# Designing an antibody Fv against a Spongiibacter AlpA family protein

The target is an AlpA family phage regulatory protein from Spongiibacter.

Target sequence: MPEREILNREEVAALLGIAPQSLTNRIARGGPFPPYRELSPRCRVWLRSDVESWISTMPKRASASRKARNFRAAR

Starting Fv, with heavy (HC) and light (LC) chains each numbered sequentially: VH: QVQLQESGPGLVKPSQTLSLTCTVSGYSITSDASWNWIRQHPGKGLEWIGYILSAGLTSYNPSLKSRVTISRDTSKNQFSLKLSSVTAADTAVYYCARRHRDDDYWGQGTLVTVSS VL: DVVMTQSPLSLPVTLGQPASISCRSSQSLVLSEGLNFLEWFQQRPGQSPRLLIYGASNRASGVPDRFSGSGSGTDFTLKISRVEAEDVGVYYCYQTFKSPYTFGQGTKLEIK

Predicted structure:
């Protein structure tokens, strides 16, 4: 259900952890950005699951390291 | 275990459409990954053709964009390549590949020869 | 297009000795904070390519620790600390910074 959610530039930039202007700059200069659909010349939209698929192929930063996986070690 | 397997004709005549299907097992093509077609020309290196993402968005190599379509059939867990108006320059081994950050799975490759 | 240039193109190596392969991109592959959109693949004779390194320096799942990657921006290196017989094959660098994604020409590693 959320997988087909439509996202705007601000929401995509938030998922990437960057400022919205940084996303705009990547698109303009041809850097790495998740592909989008154009509803009109001034309306770019993303589907959440496409953005998440694209993010899954990106190199990973070390920053988000810990936490969610402490559970299994106690066994 | 994730497995990818290419299928389709190995011989295609010039001007026809090359059509290949990648059958995926052990993993859903709607999951977070990119689903790629990549080819390797005889005696040459590798060329990225394009991908399809989990909600169906495609991205193509601009050099092929006018002739290429990548599509999927989620009910069969398959994704496919069509390349129209082929010439001898399209003779290559064609691979399908699942790409994820630290992990990849490739089909074994299928040779497609374009010859009259 | 981003042009990826490898050297050497042919690399004969004695078993047990180190090997080093260079890859240079025609434009930078790094984002701020050091994210490099550079990968290394191995293709053994008769096999499909296999991911070795992603993000310039991270080993992919199941890759032996004798393989390492380094570099940033436009200059990247793949090293094998001690070459084994199973390492024979062609090695490619690959960029995913900018479409179209492009491979280097390959470096053929052989045991001499």
């Amino acid at each position: 259900m959320p997988e087909r959610e439509i996202l705007n530039r601000e929401e995509v930039a938030a998922l990437l952890g960057i400022a919205p202007q940084s996303l705009t700059n990547r698109i303009a200069r041809g850097g790495p950005f998740p592909p989008y659909r154009e509803l009109s010349p001034r309306c770019r939209v993303w589907l959440r699951s496409d953005v998440e698929s694209w993010i899954s192929t990106m190199p990973k930063r070390a920053s988000a390291s810990r936490k969610a996986r402490n559970f299994r070690a106690a066994r | 275990q994730v497995q990818l397997q290419e299928s389709g004709p190995g011989l295609v005549k010039p001007s026809q459409t090359l059509s290949l299907t990648c059958t995926v097992s052990g993993y859903s093509i709607t999951s977070d990954a990119s689903w790629n077609w990549i080819r390797q020309h005889p005696g040459k290196g590798l060329e990225w053709i394009g991908y399809i993402l989990s909600a169906g968005l495609t991205s193509y190599n601009p050099s092929l964009k006018s002739r290429v379509t990548i599509s999927r059939d989620t009910s069969k867990n398959q994704f496919s390549l069509k390349l129209s108006s082929v010439t001898a320059a399209d003779t290559a081994v064609y691979y399908c590949a699942r790409r994820h950050r630290d992990d990849d799975y490739w089909g074994q490759g299928t040779l497609v020869t374009v010859s009259s | 297009d981003v042009v990826m240039t490898q050297s050497p193109l042919s690399l004969p190596v004695t078993l047990g000795q180190p090997a080093s392969i260079s890859c240079r991109s025609s434009q930078s592959l790094v984002l701020s904070e050091g994210l490099n959109f550079l990968e290394w693949f191995q293709q053994r004779p008769g096999q499909s390519p296999r991911l070795l390194i992603y993000g310039a320096s991270n080993r992919a799942s199941g890759v032996p620790d004798r393989f390492s990657g380094s570099g940033s921006g436009t200059d990247f290196t793949l090293k094998i600390s001690r070459v084994e017989a199973e390492d024979v094959g062609v090695y490619y660098c690959y960029q995913t910074f900018k479409s179209p994604y492009t491979f280097g020409q390959g470096t053929k590693l052989e045991i001499k």

These structures and binding effects, however plausible, are computed predictions rather than measurements.

## The loops around the target

The first candidate is HC Arg101→His, in CDR-H3. The arginine hydrogen-bonds to the backbone of target Ile55, Ser56 and Met58 and lies against Pro59 and Lys60. Scored against the target, this variant shows a large predicted loss in affinity. No reliable pose emerges, probably because histidine lacks arginine's reach and array of donors. The starting design remains the template, the best design so far, on which each candidate is built.

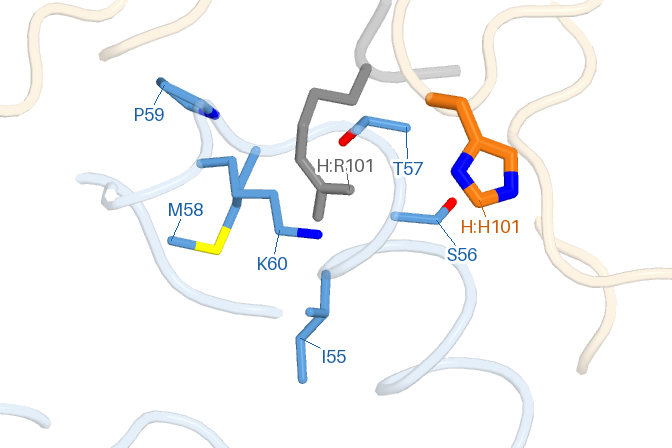
HC Arg101→His overlaid on the template pose beside target Ile55 to Lys60, with the old side chain gray, the new orange and target residues blue. The close-ups each come from a single predicted structure, whose polar contacts are dashed; only those that persist from model to model count as bonds in the text.

HC Ala55→Glu/LC Gly55→Lys alters CDR-H2 and CDR-L2. The alanine touches target Leu47 and bonds through its backbone to Arg37 and Asp50, while the glycine grazes target Pro59. The computed verdict is a loss. The Fv docks differently, with HC Glu55 meeting target Ile18 and forming a salt bridge with Arg26, and LC Lys55 against target Ala28. Either long side chain may fit the original pose poorly.

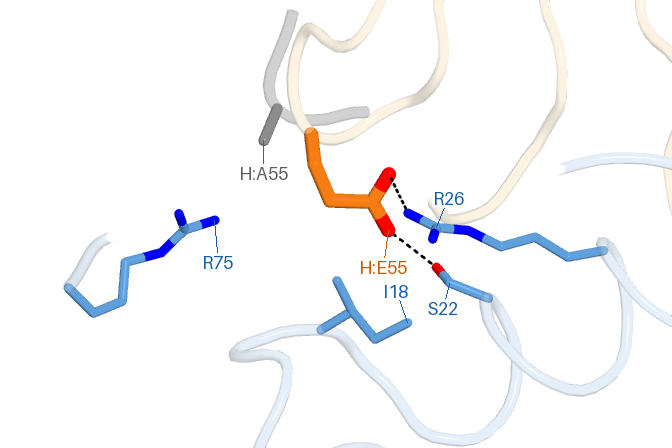
HC Ala55→Glu near target Ile18 and Arg26, with the template overlaid on the new pose.

LC Phe97→Leu replaces a CDR-L3 ring that rests on target Pro32. Predicted binding is greatly weakened relative to the template. The complex cannot be placed with confidence. Aromatic faces stack well on proline, and leucine is probably a poor substitute.

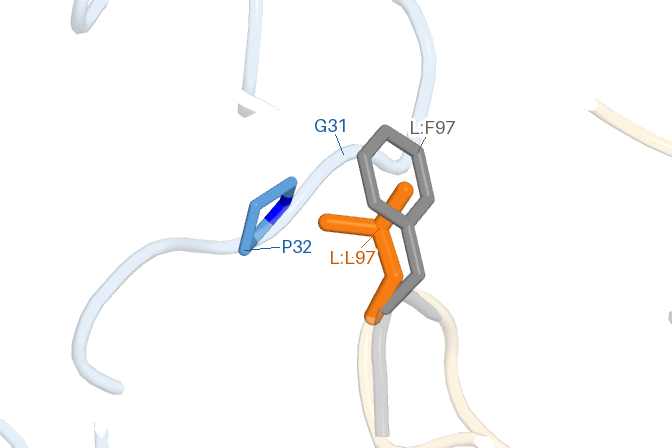
LC Phe97→Leu overlaid on the template pose beside target Gly31 and Pro32.

In HC Ala33→Gly/HC Leu53→Tyr, the CDR-H1 alanine skims target Ser53 and Ser56, and the CDR-H2 leucine nestles against target Pro35, Asp50 and Ser53. The variant scores as a loss in predicted affinity. Its pose is uncertain. Tyrosine may crowd the site or glycine may loosen its loop, but the effects cannot be separated.

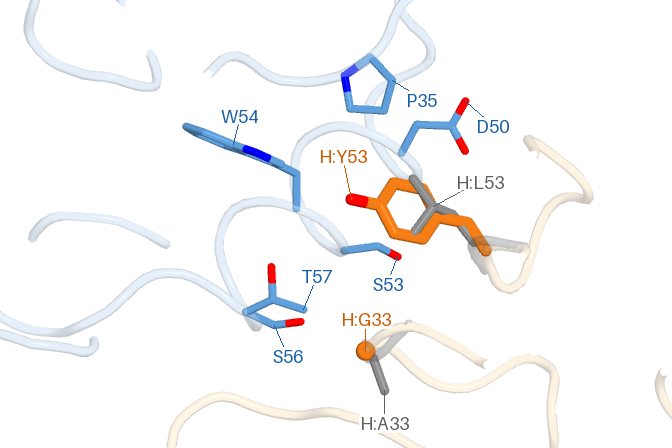
HC Ala33→Gly/HC Leu53→Tyr with target Pro35, Asp50, Ser53 and Ser56.

HC Ser54→Leu/LC Gly55→Ser changes a CDR-H2 serine that hydrogen-bonds to target Ser53 and the Ser49 backbone, along with the glycine near target Pro59. The predicted verdict is neutral, and the template stays. HC Leu54 leans on target Ser49 and bonds through its backbone to Asp50 and Ser53, while LC Ser55 only brushes target Pro59 and Lys60. New packing may offset the lost hydroxyl bonds.

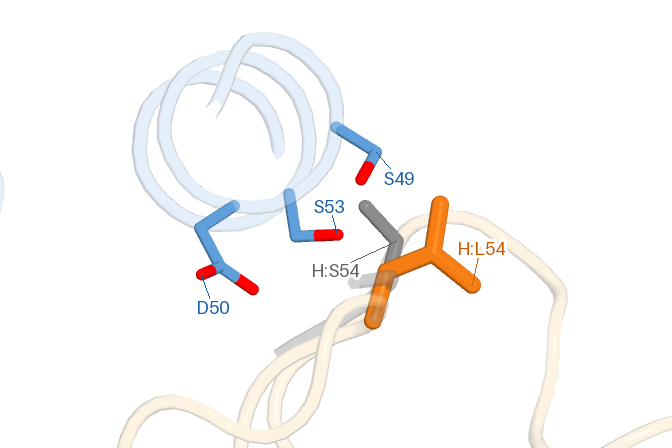
HC Ser54→Leu with target Ser49, Asp50 and Ser53.

HC Tyr51→Arg replaces a CDR-H2 ring in light contact with target Pro35 and Trp54. Modelled binding is weakened relative to the template. The arginine forms a salt bridge with target Glu5, but the pose shifts. HC Asp32, Ser54 and Ala55 lose contacts with target Ser56, Ser49 and Leu47 respectively, which seems to cost more than the bridge returns.

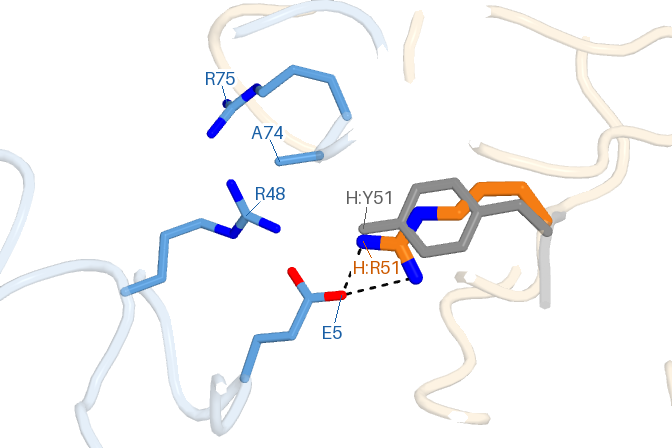
HC Tyr51→Arg near target Glu5 and Arg48, with the template overlaid on the new pose.

HC Ser31→His/LC Ser32→Arg enlarges CDR-H1 and CDR-L1 serines that just reach target Ser53 and Arg61, respectively. Against the target, the variant is expected to lose affinity. No dependable pose is found, so contacts offer no explanation, although the new arginine might repel target Arg61.

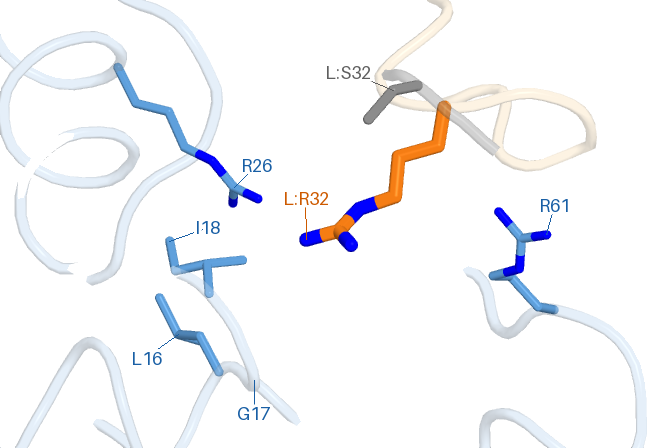
LC Ser32→Arg with target Ile18, Arg26 and Arg61.

HC Ala55→Leu/LC Phe37→Leu changes the alanine beside target Leu47 and a CDR-L1 ring that contacts target Pro32 and Pro59. Once scored, the pair's predicted verdict is a large loss. The binding mode is unresolved. Crowding in CDR-H2, removal of a ring from the prolines, or both could be responsible.

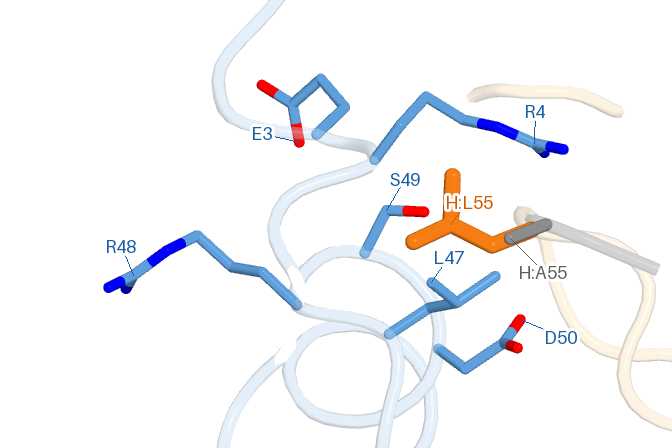
HC Ala55→Leu overlaid on the template pose near target Leu47, Ser49 and Asp50.

LC Gly55→Glu changes only the glycine at the edge of target Pro59. The binding prediction is much weaker than for the template. There is no trustworthy pose to explain this. Nearby target Lys60 might seem to invite an acid, but the position may have room only for small residues, consistent with the earlier serine and lysine candidates.

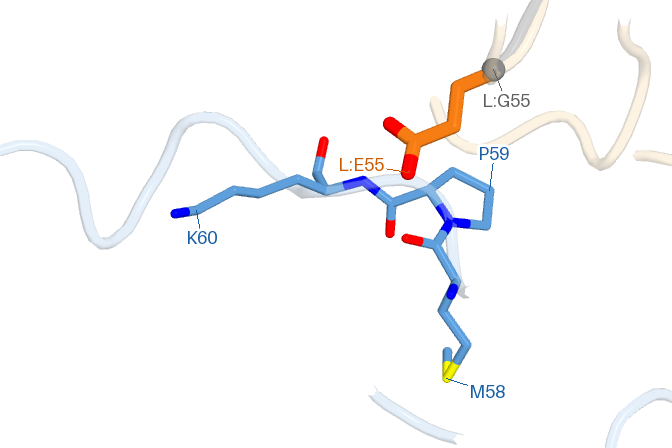
LC Gly55→Glu overlaid on the template pose beside target Met58, Pro59 and Lys60.

## CDR-H2 and CDR-L3

HC Ser54→Arg returns to the serine bonded to target Ser49 and Ser53. Scored against the target, it gives a predicted gain in affinity and becomes the template. Arginine keeps the bond to the target Ser49 backbone and adds a salt bridge with Glu52. HC Asp32 and Gly56 gain hydrogen bonds to target Ser53 and Asp50 respectively, while HC Ala55 loses its bond to Arg37. A positive charge probably suits this acidic stretch of helix.

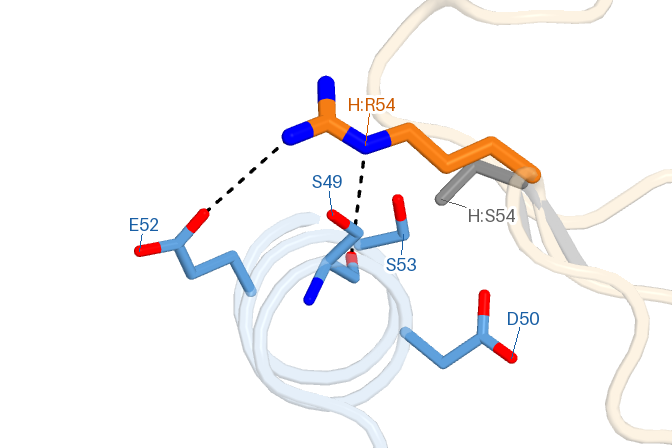
HC Ser54→Arg with target Ser49, Asp50, Glu52 and Ser53.

LC Lys98→Ile replaces a CDR-L3 lysine lying against target Gly30. The computed verdict is a large loss. Isoleucine touches the same glycine, so the contacts do not explain the result. A branched, nonpolar side chain may suit this spot less well than a flexible, charged one.

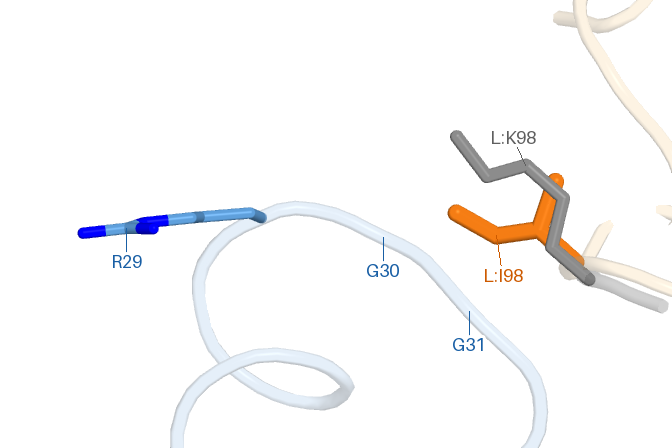
LC Lys98→Ile with target Arg29, Gly30 and Gly31.

HC Ala55→Gly trims the alanine, which now touches target Leu47 and bonds through its backbone to Asp50. Predicted binding is improved relative to the template, and the replacement is carried forward. Glycine keeps the Asp50 bond, and the HC Ala33 backbone gains bonds to target Ser53 and Ser56. Some neighboring contacts go, including that of HC Leu57 with target Leu47, and HC Asp32 nears the like charge of target Glu52. Glycine may let the turn settle more comfortably, which would fit the losses in pairs with larger residues here.

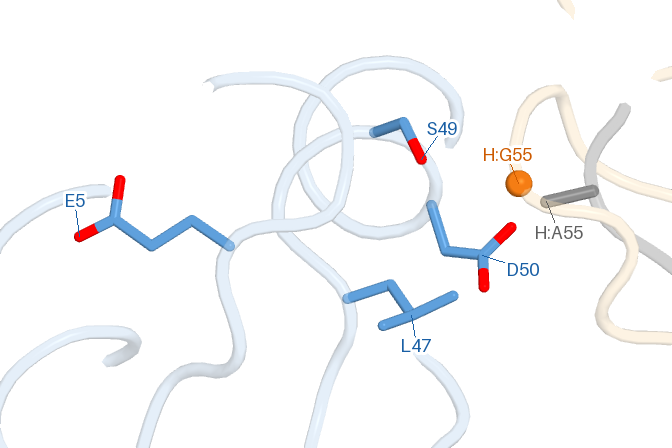
HC Ala55→Gly with target Leu47, Ser49 and Asp50.

HC Arg54→Glu reverses the charge of the residue that rests on target Ser49 and pairs with Glu52. This variant shows a large loss in modelled affinity. No convincing pose results. Repulsion from target Glu52 and Asp50 is the likely cause, given that arginine helps here and uncharged leucine, in its pair, changes little.

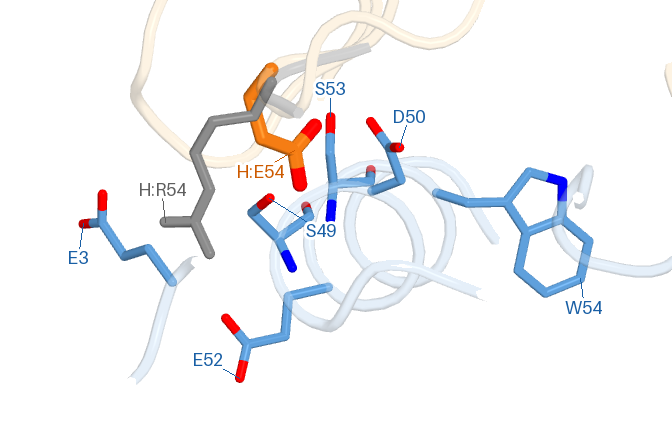
HC Arg54→Glu overlaid on the template pose near target Glu3, Asp50 and Glu52.

## CDR-H2 beside target Pro35

In HC Gly56→Glu/HC Leu57→Thr, both old residues bond through their backbones to target Asp50, and the leucine also lies across Pro35, Tyr36 and Arg37. The predicted verdict is a gain, and both replacements enter the template. HC Glu56 keeps its backbone bond, while HC Thr57 stays against target Pro35 and hydrogen-bonds to Arg37 and Asp50. Target Ser53 trades its bonds with HC Ala33 and Arg54 for one with HC Asp32. Threonine's hydroxyl plausibly suits these charged neighbors, but neither replacement is tested alone.

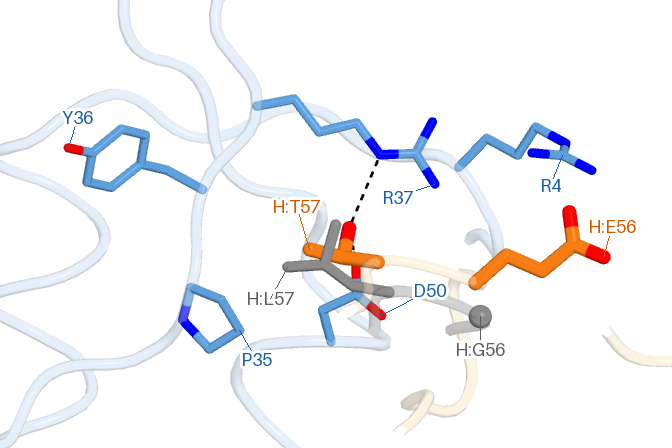
HC Gly56→Glu/HC Leu57→Thr with target Arg4, Pro35, Arg37 and Asp50.

HC Tyr51→Lys replaces the tyrosine, which now sits against target Pro35. Computed binding is weakened relative to the template. Lysine makes only glancing contact with target Pro35 and Trp54, and HC Asp32 loses its bond to target Ser53. As with arginine, a flexible cation seems unable to stand in for the ring.

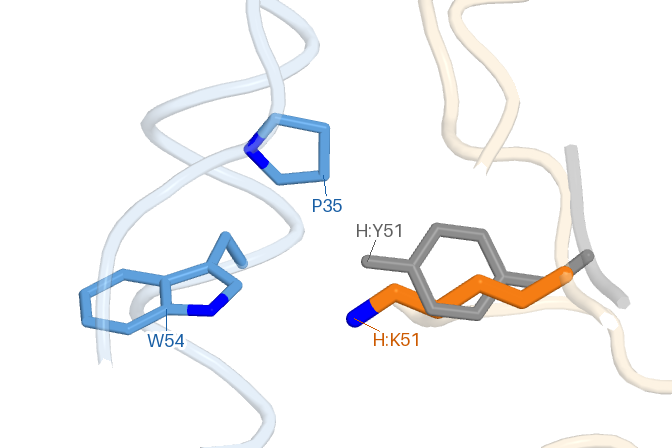
HC Tyr51→Lys with target Pro35 and Trp54.

HC Tyr51→Phe removes the hydroxyl from the same ring on target Pro35. Scored against the target, it shows essentially no change in predicted affinity, so tyrosine stays. Phenylalanine retains the proline contact, and the HC Arg54 backbone regains a bond to target Ser53. The ring appears to matter more than its hydroxyl.

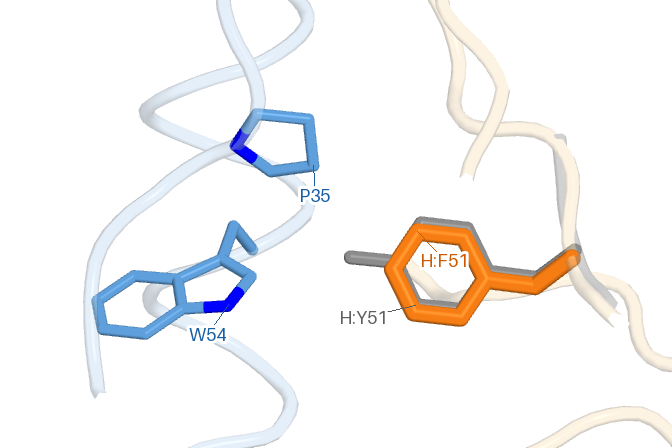
HC Tyr51→Phe with target Pro35 and Trp54.

## The whole interface

The best design carries HC Ser54→Arg/HC Ala55→Gly/HC Gly56→Glu/HC Leu57→Thr, all in CDR-H2. Its interface is modelled with confidence, and its predicted binding is far better than that of the starting Fv.

Final sequence: VH: QVQLQESGPGLVKPSQTLSLTCTVSGYSITSDASWNWIRQHPGKGLEWIGYILRGETTSYNPSLKSRVTISRDTSKNQFSLKLSSVTAADTAVYYCARRHRDDDYWGQGTLVTVSS VL: DVVMTQSPLSLPVTLGQPASISCRSSQSLVLSEGLNFLEWFQQRPGQSPRLLIYGASNRASGVPDRFSGSGSGTDFTLKISRVEAEDVGVYYCYQTFKSPYTFGQGTKLEIK

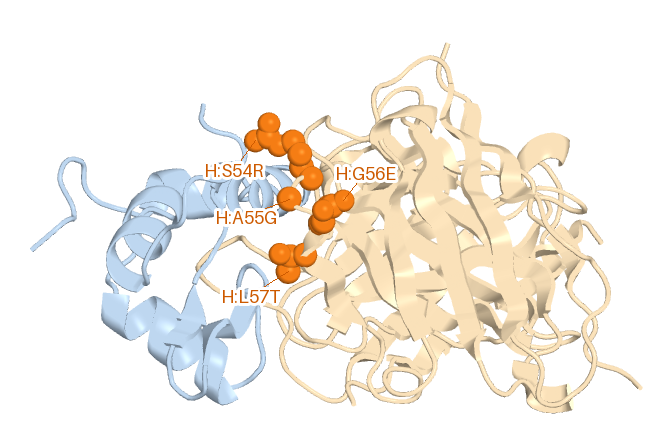
The final complex, with the target pale blue, the binder pale orange and side chains that differ from the start as orange spheres.

The predictions favor a CDR-H2 that complements the target's acidic helix. That means arginine at HC 54, which pairs with target Glu3 and Glu52 in the final model, and glycine at HC 55. Glutamate and threonine are favored together at HC 56 and 57, with the threonine bonding to target Arg37 and Asp50.

They also favor keeping HC Arg101 against the target backbone from Ile55 to Met58, LC Lys98 beside target Arg29 and Gly30, and aromatic rings on the target's prolines: HC Tyr51 or Phe51 on Pro35, and LC Phe97 on Pro32. LC Phe37 and HC Leu53 look worth keeping too, though the evidence comes only from paired replacements.

The predictions argue against acids at HC 54 or LC 55, cations at HC 51, histidine at HC 101, and aliphatic replacements at LC 97 or 98. Less directly, they also argue against bulk at HC 55.